# Designing a minibinder against ribosomal protein eL33

The target is large ribosomal subunit protein eL33 from Thermoprotei, possibly a single domain of it.

Target sequence: MSEQQTKHIRGVIMGYRRGSNTQYNNQVLVKVFIEPKLVGTLVGAKVIASDRYGNVYRGKIIRIHSFNKSIAVVVFKPNIPGQMIGQLVTIIPRR

Starting design, a 65-residue minibinder: SMEEKYEALRREVRETLELLKEGKMREAMRRLENVIEKYEAEGIEAAAIRGVVVAEAERLGEEDQ

Structures and outcomes here are all computed, not measured: each change in binding reflects how a structure prediction model scored that variant's interface.

## Helix 2 opposite Arg52

The first step made the mutation E33P, in the binder's helix 2. It would seem that E33P left predicted affinity for the target much lower. In the starting design, which was the baseline, Glu33 lay against the target's Arg52, an acid beside a base. The variant gave no pose reliable enough to show what Pro33 touched. Proline fits poorly inside a helix, so the damage probably reached beyond this one contact.

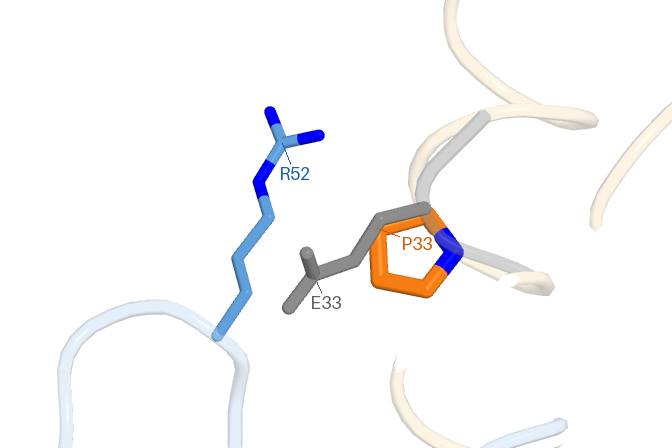
E33P, laid onto the earlier design's pose, with the old side chain in gray, the new one in orange and the target's Arg52 in blue. The close-ups each come from a single predicted structure, whose polar contacts are dashed; the text goes by what most predictions agree on, which may be fewer bonds.

The second step put alanine at the same position. Change: E33A. Effect on the binder's predicted hold on the target: much looser. Alanine is at home in a helix but has no charge to offer the target's Arg52. Again the model did not settle on a trustworthy arrangement. The loss of one contact at Arg52 does not obviously account for so large a drop, and the contacts give no fuller explanation.

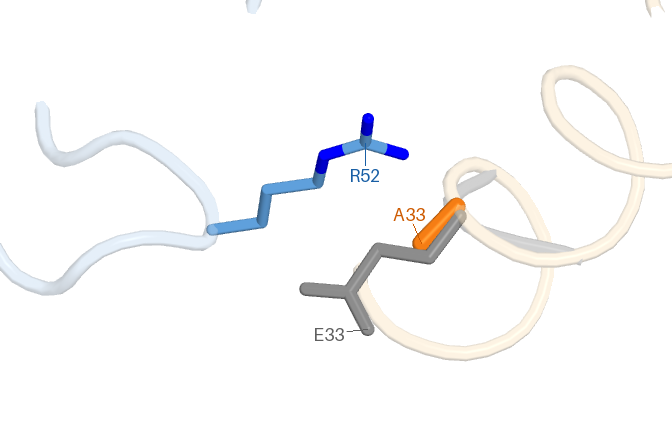
E33A, laid onto the earlier design's pose, beside the target's Arg52.

## The first loop and the start of helix 2

The next step was G23E, in the loop between helices 1 and 2. Binding to the target under G23E was predicted to be impaired, plainly though not drastically. Gly23 had used its backbone to hydrogen-bond with the target's Arg10. With glutamate there, no dependable pose remained in which to look for that bond. An acid might have been expected to suit a neighborhood containing Arg10, so the likelier problem is the bulk of a side chain where glycine had none.

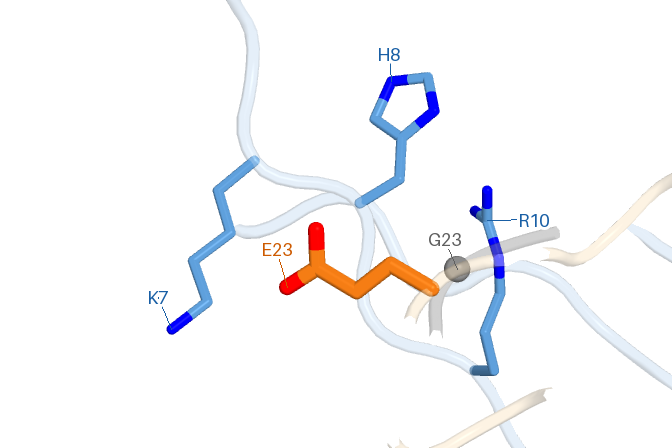
G23E in the binder's loop, with the target's Lys7, His8 and Arg10.

Two residues further on, at the start of helix 2, came M25R. It would seem that M25R left predicted affinity for the target much lower. Met25 had rested on the target's Arg10, Leu88 and Val89, a largely greasy surface with one positive charge at its edge. No clear placement emerged for the arginine. Its charge probably suited neither the hydrophobic pair nor the neighboring Arg10.

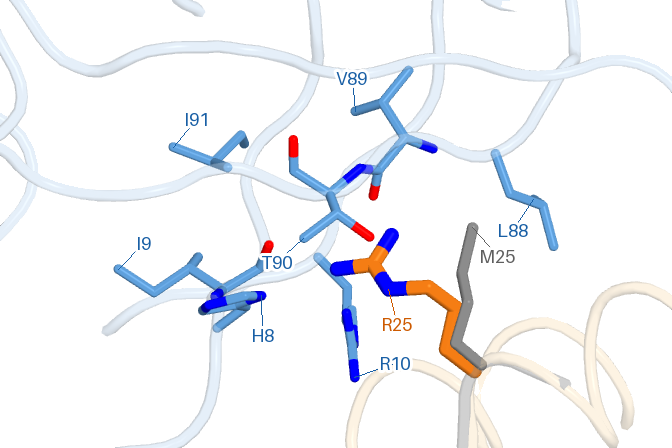
M25R, laid onto the earlier design's pose, among the target's His8, Ile9, Arg10, Leu88, Val89, Thr90 and Ile91.

The following step paired L20G, near the end of helix 1, with G23N in the loop. Change: L20G + G23N. Effect on the binder's predicted hold on the target: much looser. Leu20 had covered the target's Arg10, Phe33 and Leu88, while Gly23 supplied the backbone hydrogen bond to Arg10. The model offered no firm pose for the pair. Glycine has no side chain with which to cover Phe33 and Leu88, which probably hurt, but the two mutations cannot be separated.

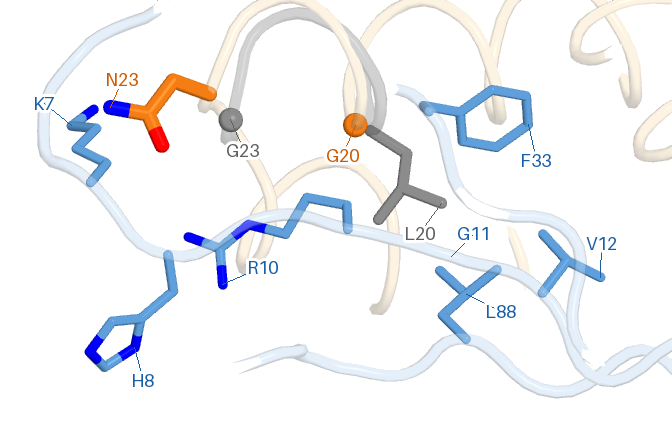
L20G + G23N, laid onto the earlier design's pose, with the target's Lys7, His8, Arg10, Gly11, Val12, Phe33 and Leu88.

## Helix 3 along Gln83, Ile85 and Met14

Attention moved to helix 3 with R50Y and V54R, made together. Binding to the target under R50Y + V54R was predicted to be severely impaired. Arg50 had packed against the target's Gln83 and Ile85, and Val54 against its Met14. Neither replacement could be placed with confidence. Swapping a small hydrophobic side chain for a long charged one opposite Met14 is a plausible cause, though R50Y may share the blame.

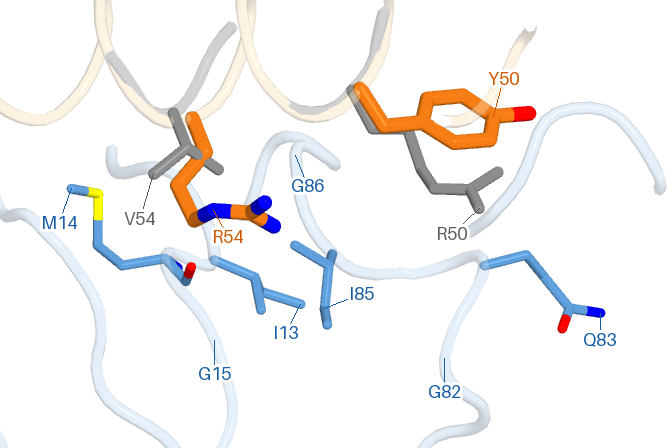
R50Y + V54R, laid onto the earlier design's pose, with the target's Ile13, Met14, Gly15, Gly82, Gln83, Ile85 and Gly86.

## The middle of helix 2, facing Leu88

The next step changed two helix 2 residues that both packed on the target's Leu88: M29L and L32K. It would seem that M29L + L32K left predicted affinity for the target much higher. Leu29 kept the contact with Leu88 that Met29 had made. Lys32 also stayed against Leu88, and added a hydrogen bond to the target's Gln87. That polar partner may explain much of the gain, though the step does not divide the credit between the two mutations. The design carrying both became the new baseline.

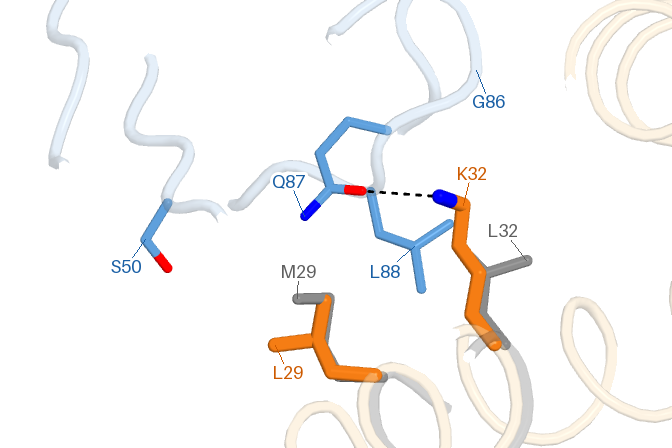
M29L + L32K in helix 2, with the target's Ser50, Gly86, Gln87 and Leu88.

## Across the three helices

On this new baseline, L17V in helix 1 was combined with R50V in helix 3. Change: L17V + R50V. Effect on the binder's predicted hold on the target: much looser. Leu17 had only grazed the target's Val12 and Leu88, whereas Arg50 packed on Gln83 and Ile85. No reliable pose shows what either valine did. Valine is too short to reach as far as arginine, which may have cost the contact with polar Gln83, but the pairing leaves the cause open.

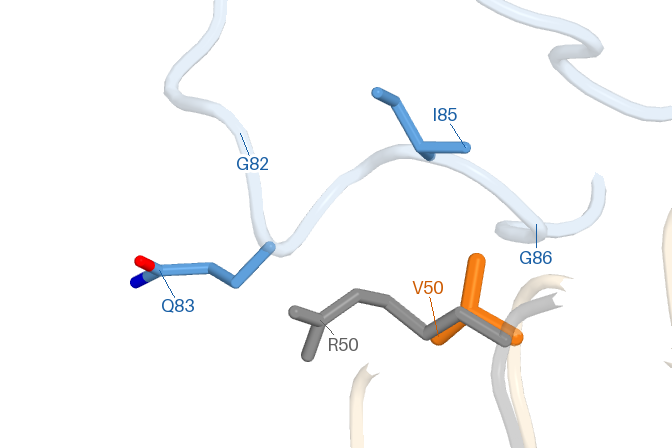
The R50V part of L17V + R50V, laid onto the earlier design's pose, with the target's Gly82, Gln83, Ile85 and Gly86.

M25R then returned, this time with V54I in helix 3. Binding to the target under M25R + V54I was predicted to be severely impaired. The baseline still had Met25 on the target's Arg10, Leu88 and Val89, and Val54 on its Met14. The variant's own contacts could not be read. Arginine's charge at position 25 again looks the likelier fault, since isoleucine is as greasy as valine, but V54I was not tested alone.

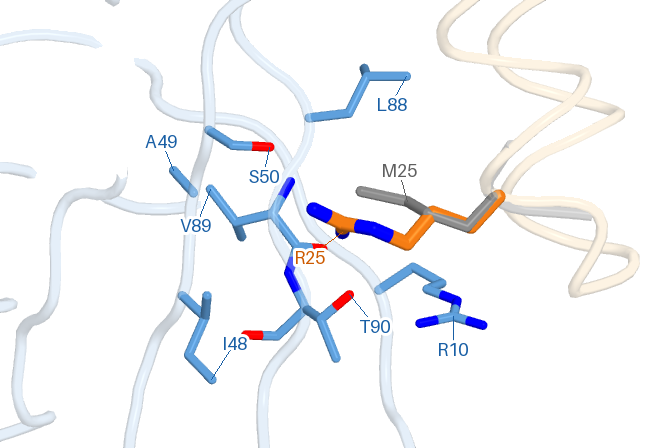
The M25R part of M25R + V54I, laid onto the earlier design's pose, with the target's Arg10, Ile48, Ala49, Ser50, Leu88, Val89 and Thr90.

Another pair joined E33Q in helix 2 to V54F in helix 3. It would seem that E33Q + V54F left predicted affinity for the target much lower. Glutamine removed the charge facing the target's Arg52, and phenylalanine put a much larger ring where Val54 had met Met14. Neither new side chain had a settled position. Crowding by the ring is a reasonable suspicion, not a demonstrated cause.

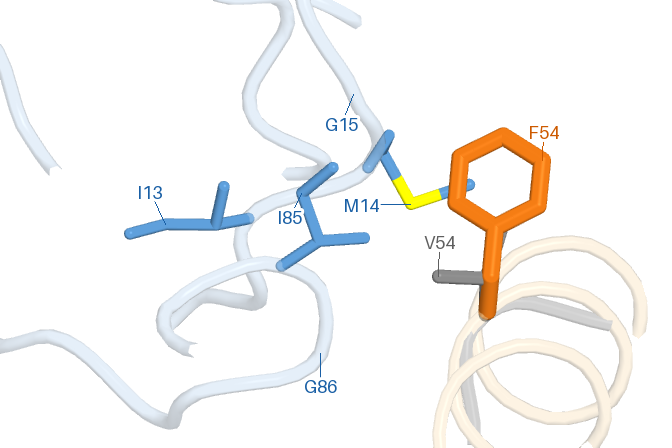
The V54F part of E33Q + V54F, laid onto the earlier design's pose, with the target's Ile13, Met14, Gly15, Ile85 and Gly86.

## Glu33, Leu17 and the Phe33 side

E33A was then repeated, alone, on the improved baseline. Change: E33A. Effect on the binder's predicted hold on the target: neither tighter nor looser, to any clear degree. Ala33 had no lasting contact with the target, so the packing on Arg52 was lost at little predicted cost. The same mutation had badly hurt the starting design, which suggests that Glu33's importance depended on the rest of the binder. The baseline kept its glutamate.

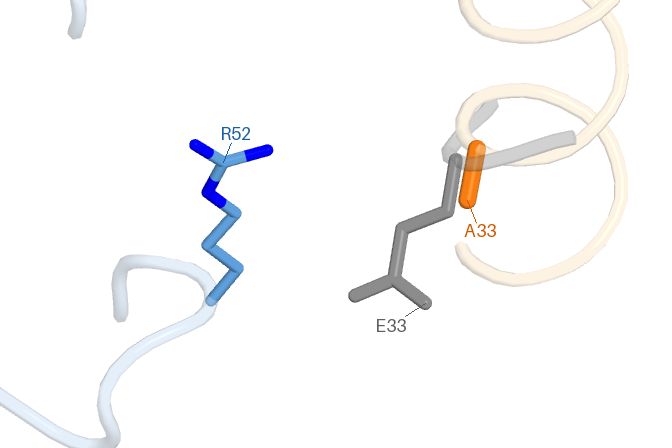
E33A on the later baseline, beside the target's Arg52.

Next came L17I, in helix 1. Binding to the target under L17I was predicted to be preserved, with about the same result as before. Leu17 had brushed the target's Val12 and Leu88; Ile17 packed on Phe33 instead. Elsewhere, the binder's Glu58 came to rest on Met14, and the side chain of Gln65 hydrogen-bonded to the backbone of the target's Asn68. One greasy side chain had replaced another of equal size, which fits the small effect. The baseline did not change.

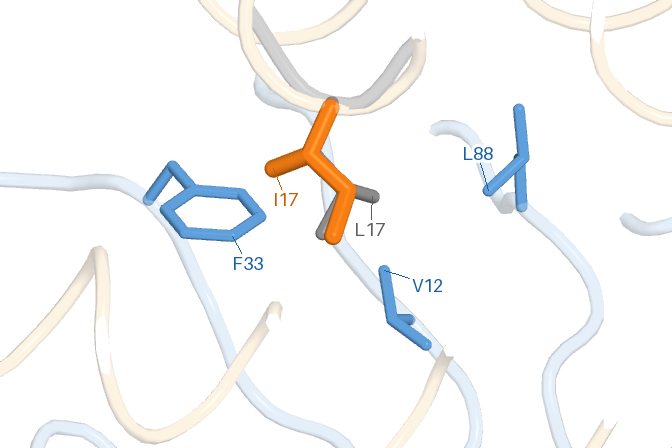
L17I in helix 1, with the target's Val12, Phe33 and Leu88.

M25R appeared once more, now with L60R in helix 3. It would seem that M25R + L60R left predicted affinity for the target much lower. Met25 still covered the target's Arg10, Leu88 and Val89, while Leu60 made only slight contact with Phe33. The model gave no confident placement for either arginine. Two positive charges had replaced two hydrophobic side chains, a poor exchange beside this surface, though the pair does not show how much L60R added.

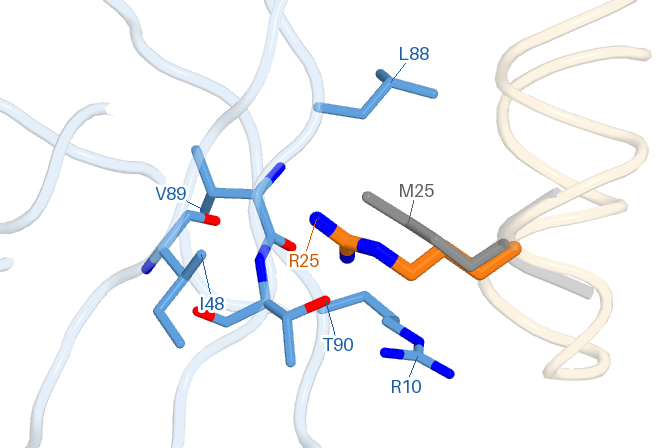
The M25R part of M25R + L60R, laid onto the earlier design's pose, with the target's Arg10, Ile48, Leu88, Val89 and Thr90.

## The far end of helix 2, and back along it

The next mutation, E40Q, lay in helix 2 away from the target. Change: E40Q. Effect on the binder's predicted hold on the target: tighter, by a plain margin. Neither Glu40 nor Gln40 had a steady contact with the target, so the contacts do not explain the gain. The mutation removed a negative charge, but how that helped is unknown. E40Q joined M29L and L32K in the baseline.

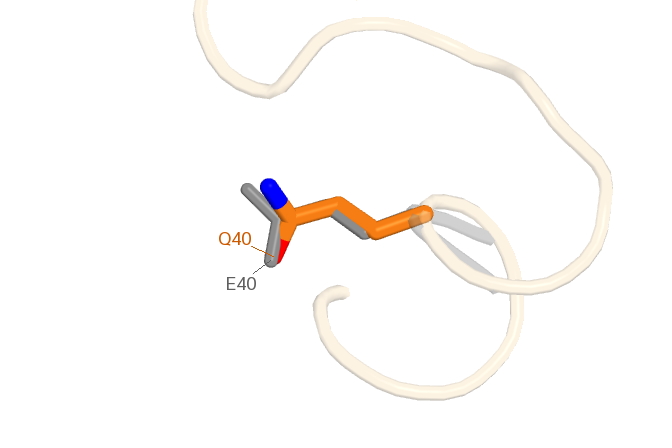
E40Q in helix 2, with no target residue close enough to be drawn.

T16H in helix 1 and M25Q in helix 2 were tried together. Binding to the target under T16H + M25Q was predicted to be severely impaired. Thr16 had made only marginal contact with the target's Leu88, while Met25 kept its place on Arg10, Leu88 and Val89. No firm pose was found. Glutamine is uncharged but still polar, so lost hydrophobic cover at position 25 may be to blame, with T16H as a possible contributor.

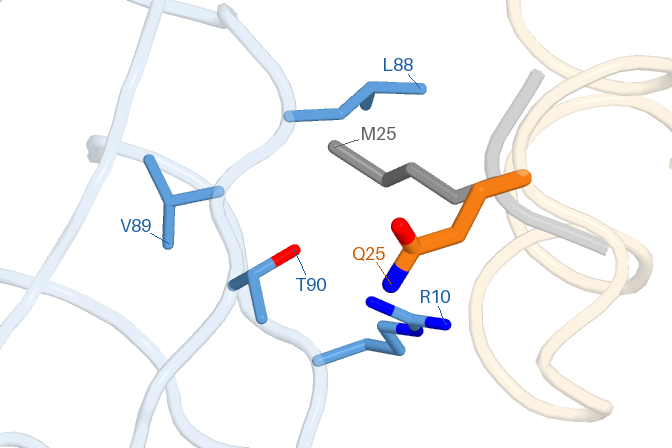
The M25Q part of T16H + M25Q, laid onto the earlier design's pose, with the target's Arg10, Leu88, Val89 and Thr90.

The next step restored the original leucine at position 32 and altered helix 3 as well: K32L and L60I. It would seem that K32L + L60I left predicted affinity for the target much lower. Lys32 had been hydrogen-bonding to the target's Gln87 while packing on Leu88; Leu60 had no steady contact in this baseline. The new arrangement was too uncertain to read. Leucine cannot make a side-chain hydrogen bond to Gln87, a likely part of the loss, though L60I came with it.

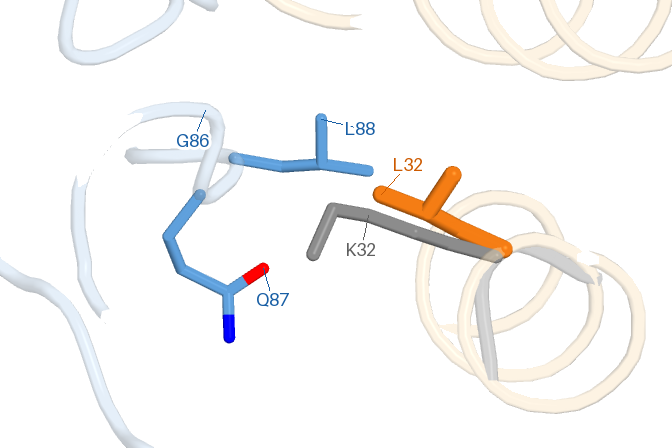
The K32L part of K32L + L60I, laid onto the earlier design's pose, with the target's Gly86, Gln87 and Leu88.

## Small residues in the loop and helix 3

Two small residues were enlarged together, G23A in the loop and A57I in helix 3. Change: G23A + A57I. Effect on the binder's predicted hold on the target: much looser. Gly23 still made its backbone hydrogen bond to the target's Arg10, and Ala57 sat on Val12 and Met14. No dependable contacts could be assigned afterward. Isoleucine is greasy enough for Val12 and Met14, so its extra size may have been the difficulty, but G23A could also have contributed.

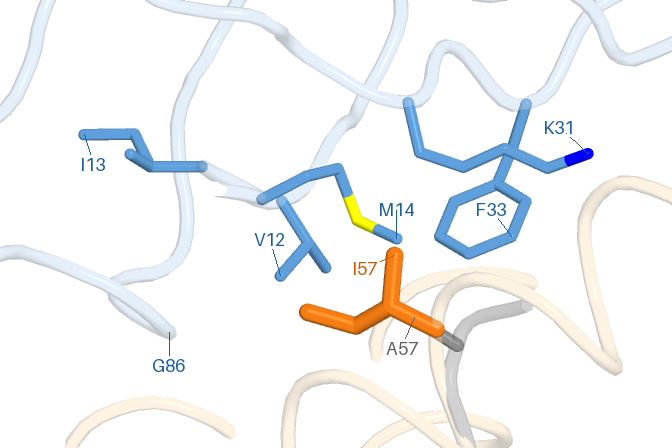
The A57I part of G23A + A57I, laid onto the earlier design's pose, with the target's Val12, Ile13, Met14, Lys31, Phe33 and Gly86.

G51A, also in helix 3, was tested by itself. Binding to the target under G51A was predicted to be preserved, with no clear change. Neither Gly51 nor Ala51 had a steady contact with the target, which fits the quiet result. The baseline stood.

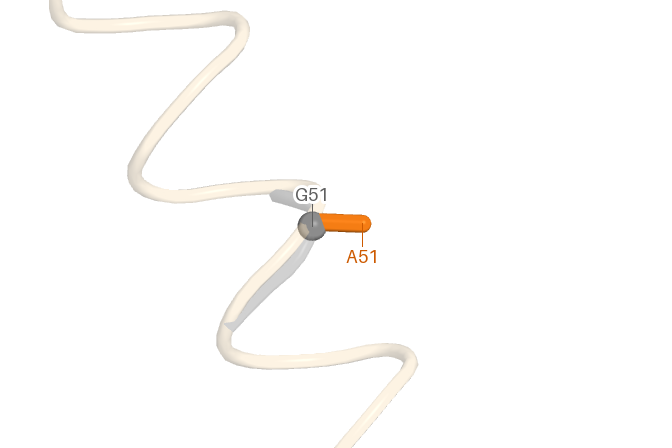
G51A in helix 3, with no target residue close enough to be drawn.

The last step was G61A, further along helix 3. It would seem that G61A left predicted affinity for the target much lower. Gly61 had come only lightly against the target's Lys31, and Ala61 packed on it more fully. Glu58 also rested on Met14, Leu60 on Phe33, and Asp64 formed a salt bridge with Lys31. The listed contacts therefore improved while the prediction worsened, and they do not explain why.

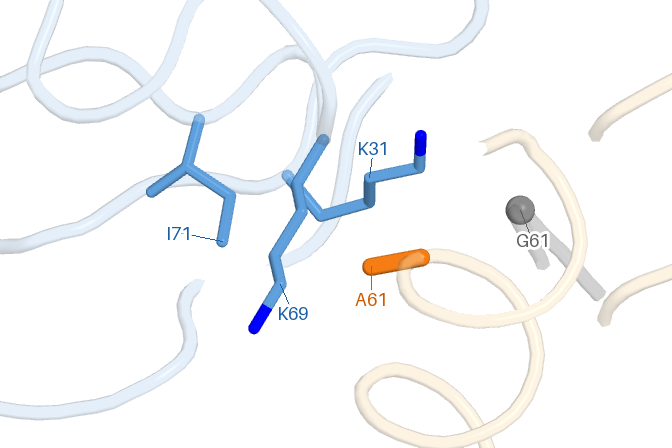
G61A in helix 3, with the target's Lys31, Lys69 and Ile71.

The best design overall was thus the baseline carrying M29L + L32K + E40Q, predicted to bind far better than the starting design.

Final design: SMEEKYEALRREVRETLELLKEGKMREALRRKENVIEKYQAEGIEAAAIRGVVVAEAERLGEEDQ

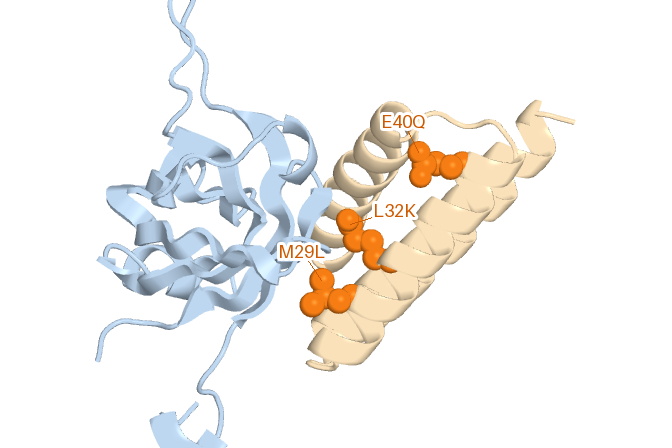
The whole final complex, with the target in pale blue, the binder in pale orange and the side chains that differ from the start as orange spheres.

## What this target wants from a binder

The predictions favor a hydrophobic face laid over the target's Leu88, Val89 and Phe33. Position 25 has the strongest case: arginine failed there alone and in two pairs, and glutamine failed in a third, so methionine or something similarly greasy is the sensible choice. Leu20 appears to serve the same surface, though it was tested only alongside a loop mutation. Leu29 kept the contact with Leu88, and position 17 accepted isoleucine as readily as leucine.

Position 32 favors a side chain that can both lie on Leu88 and hydrogen-bond to Gln87, as lysine did. Its arrival coincided with a large predicted gain and its removal with a large loss, although another mutation was present each time.

Gly23 is best left alone. Its backbone bonds to the target's Arg10, glutamate there was harmful by itself, and asparagine and alanine both appeared in failed pairs. On helix 3, the predictions favor keeping Arg50 by Gln83 and Ile85, Val54 by Met14, and a small Ala57 by Val12 and Met14, but those positions were changed only in combinations. The final model also pairs the binder's Glu58 with the target's Lys69 in a salt bridge, a contact no mutation tested directly.

What to avoid is charge over the greasy patch and, probably, added bulk where helix 3 lies close to the target. Gly61 should stay glycine, for reasons the contacts do not reveal, whereas Gly51 tolerated alanine. Glu33 is a caution against fixed rules: its loss was costly in the starting design and nearly harmless in a stronger one. E40Q adds another, since a useful mutation need not touch the target at all.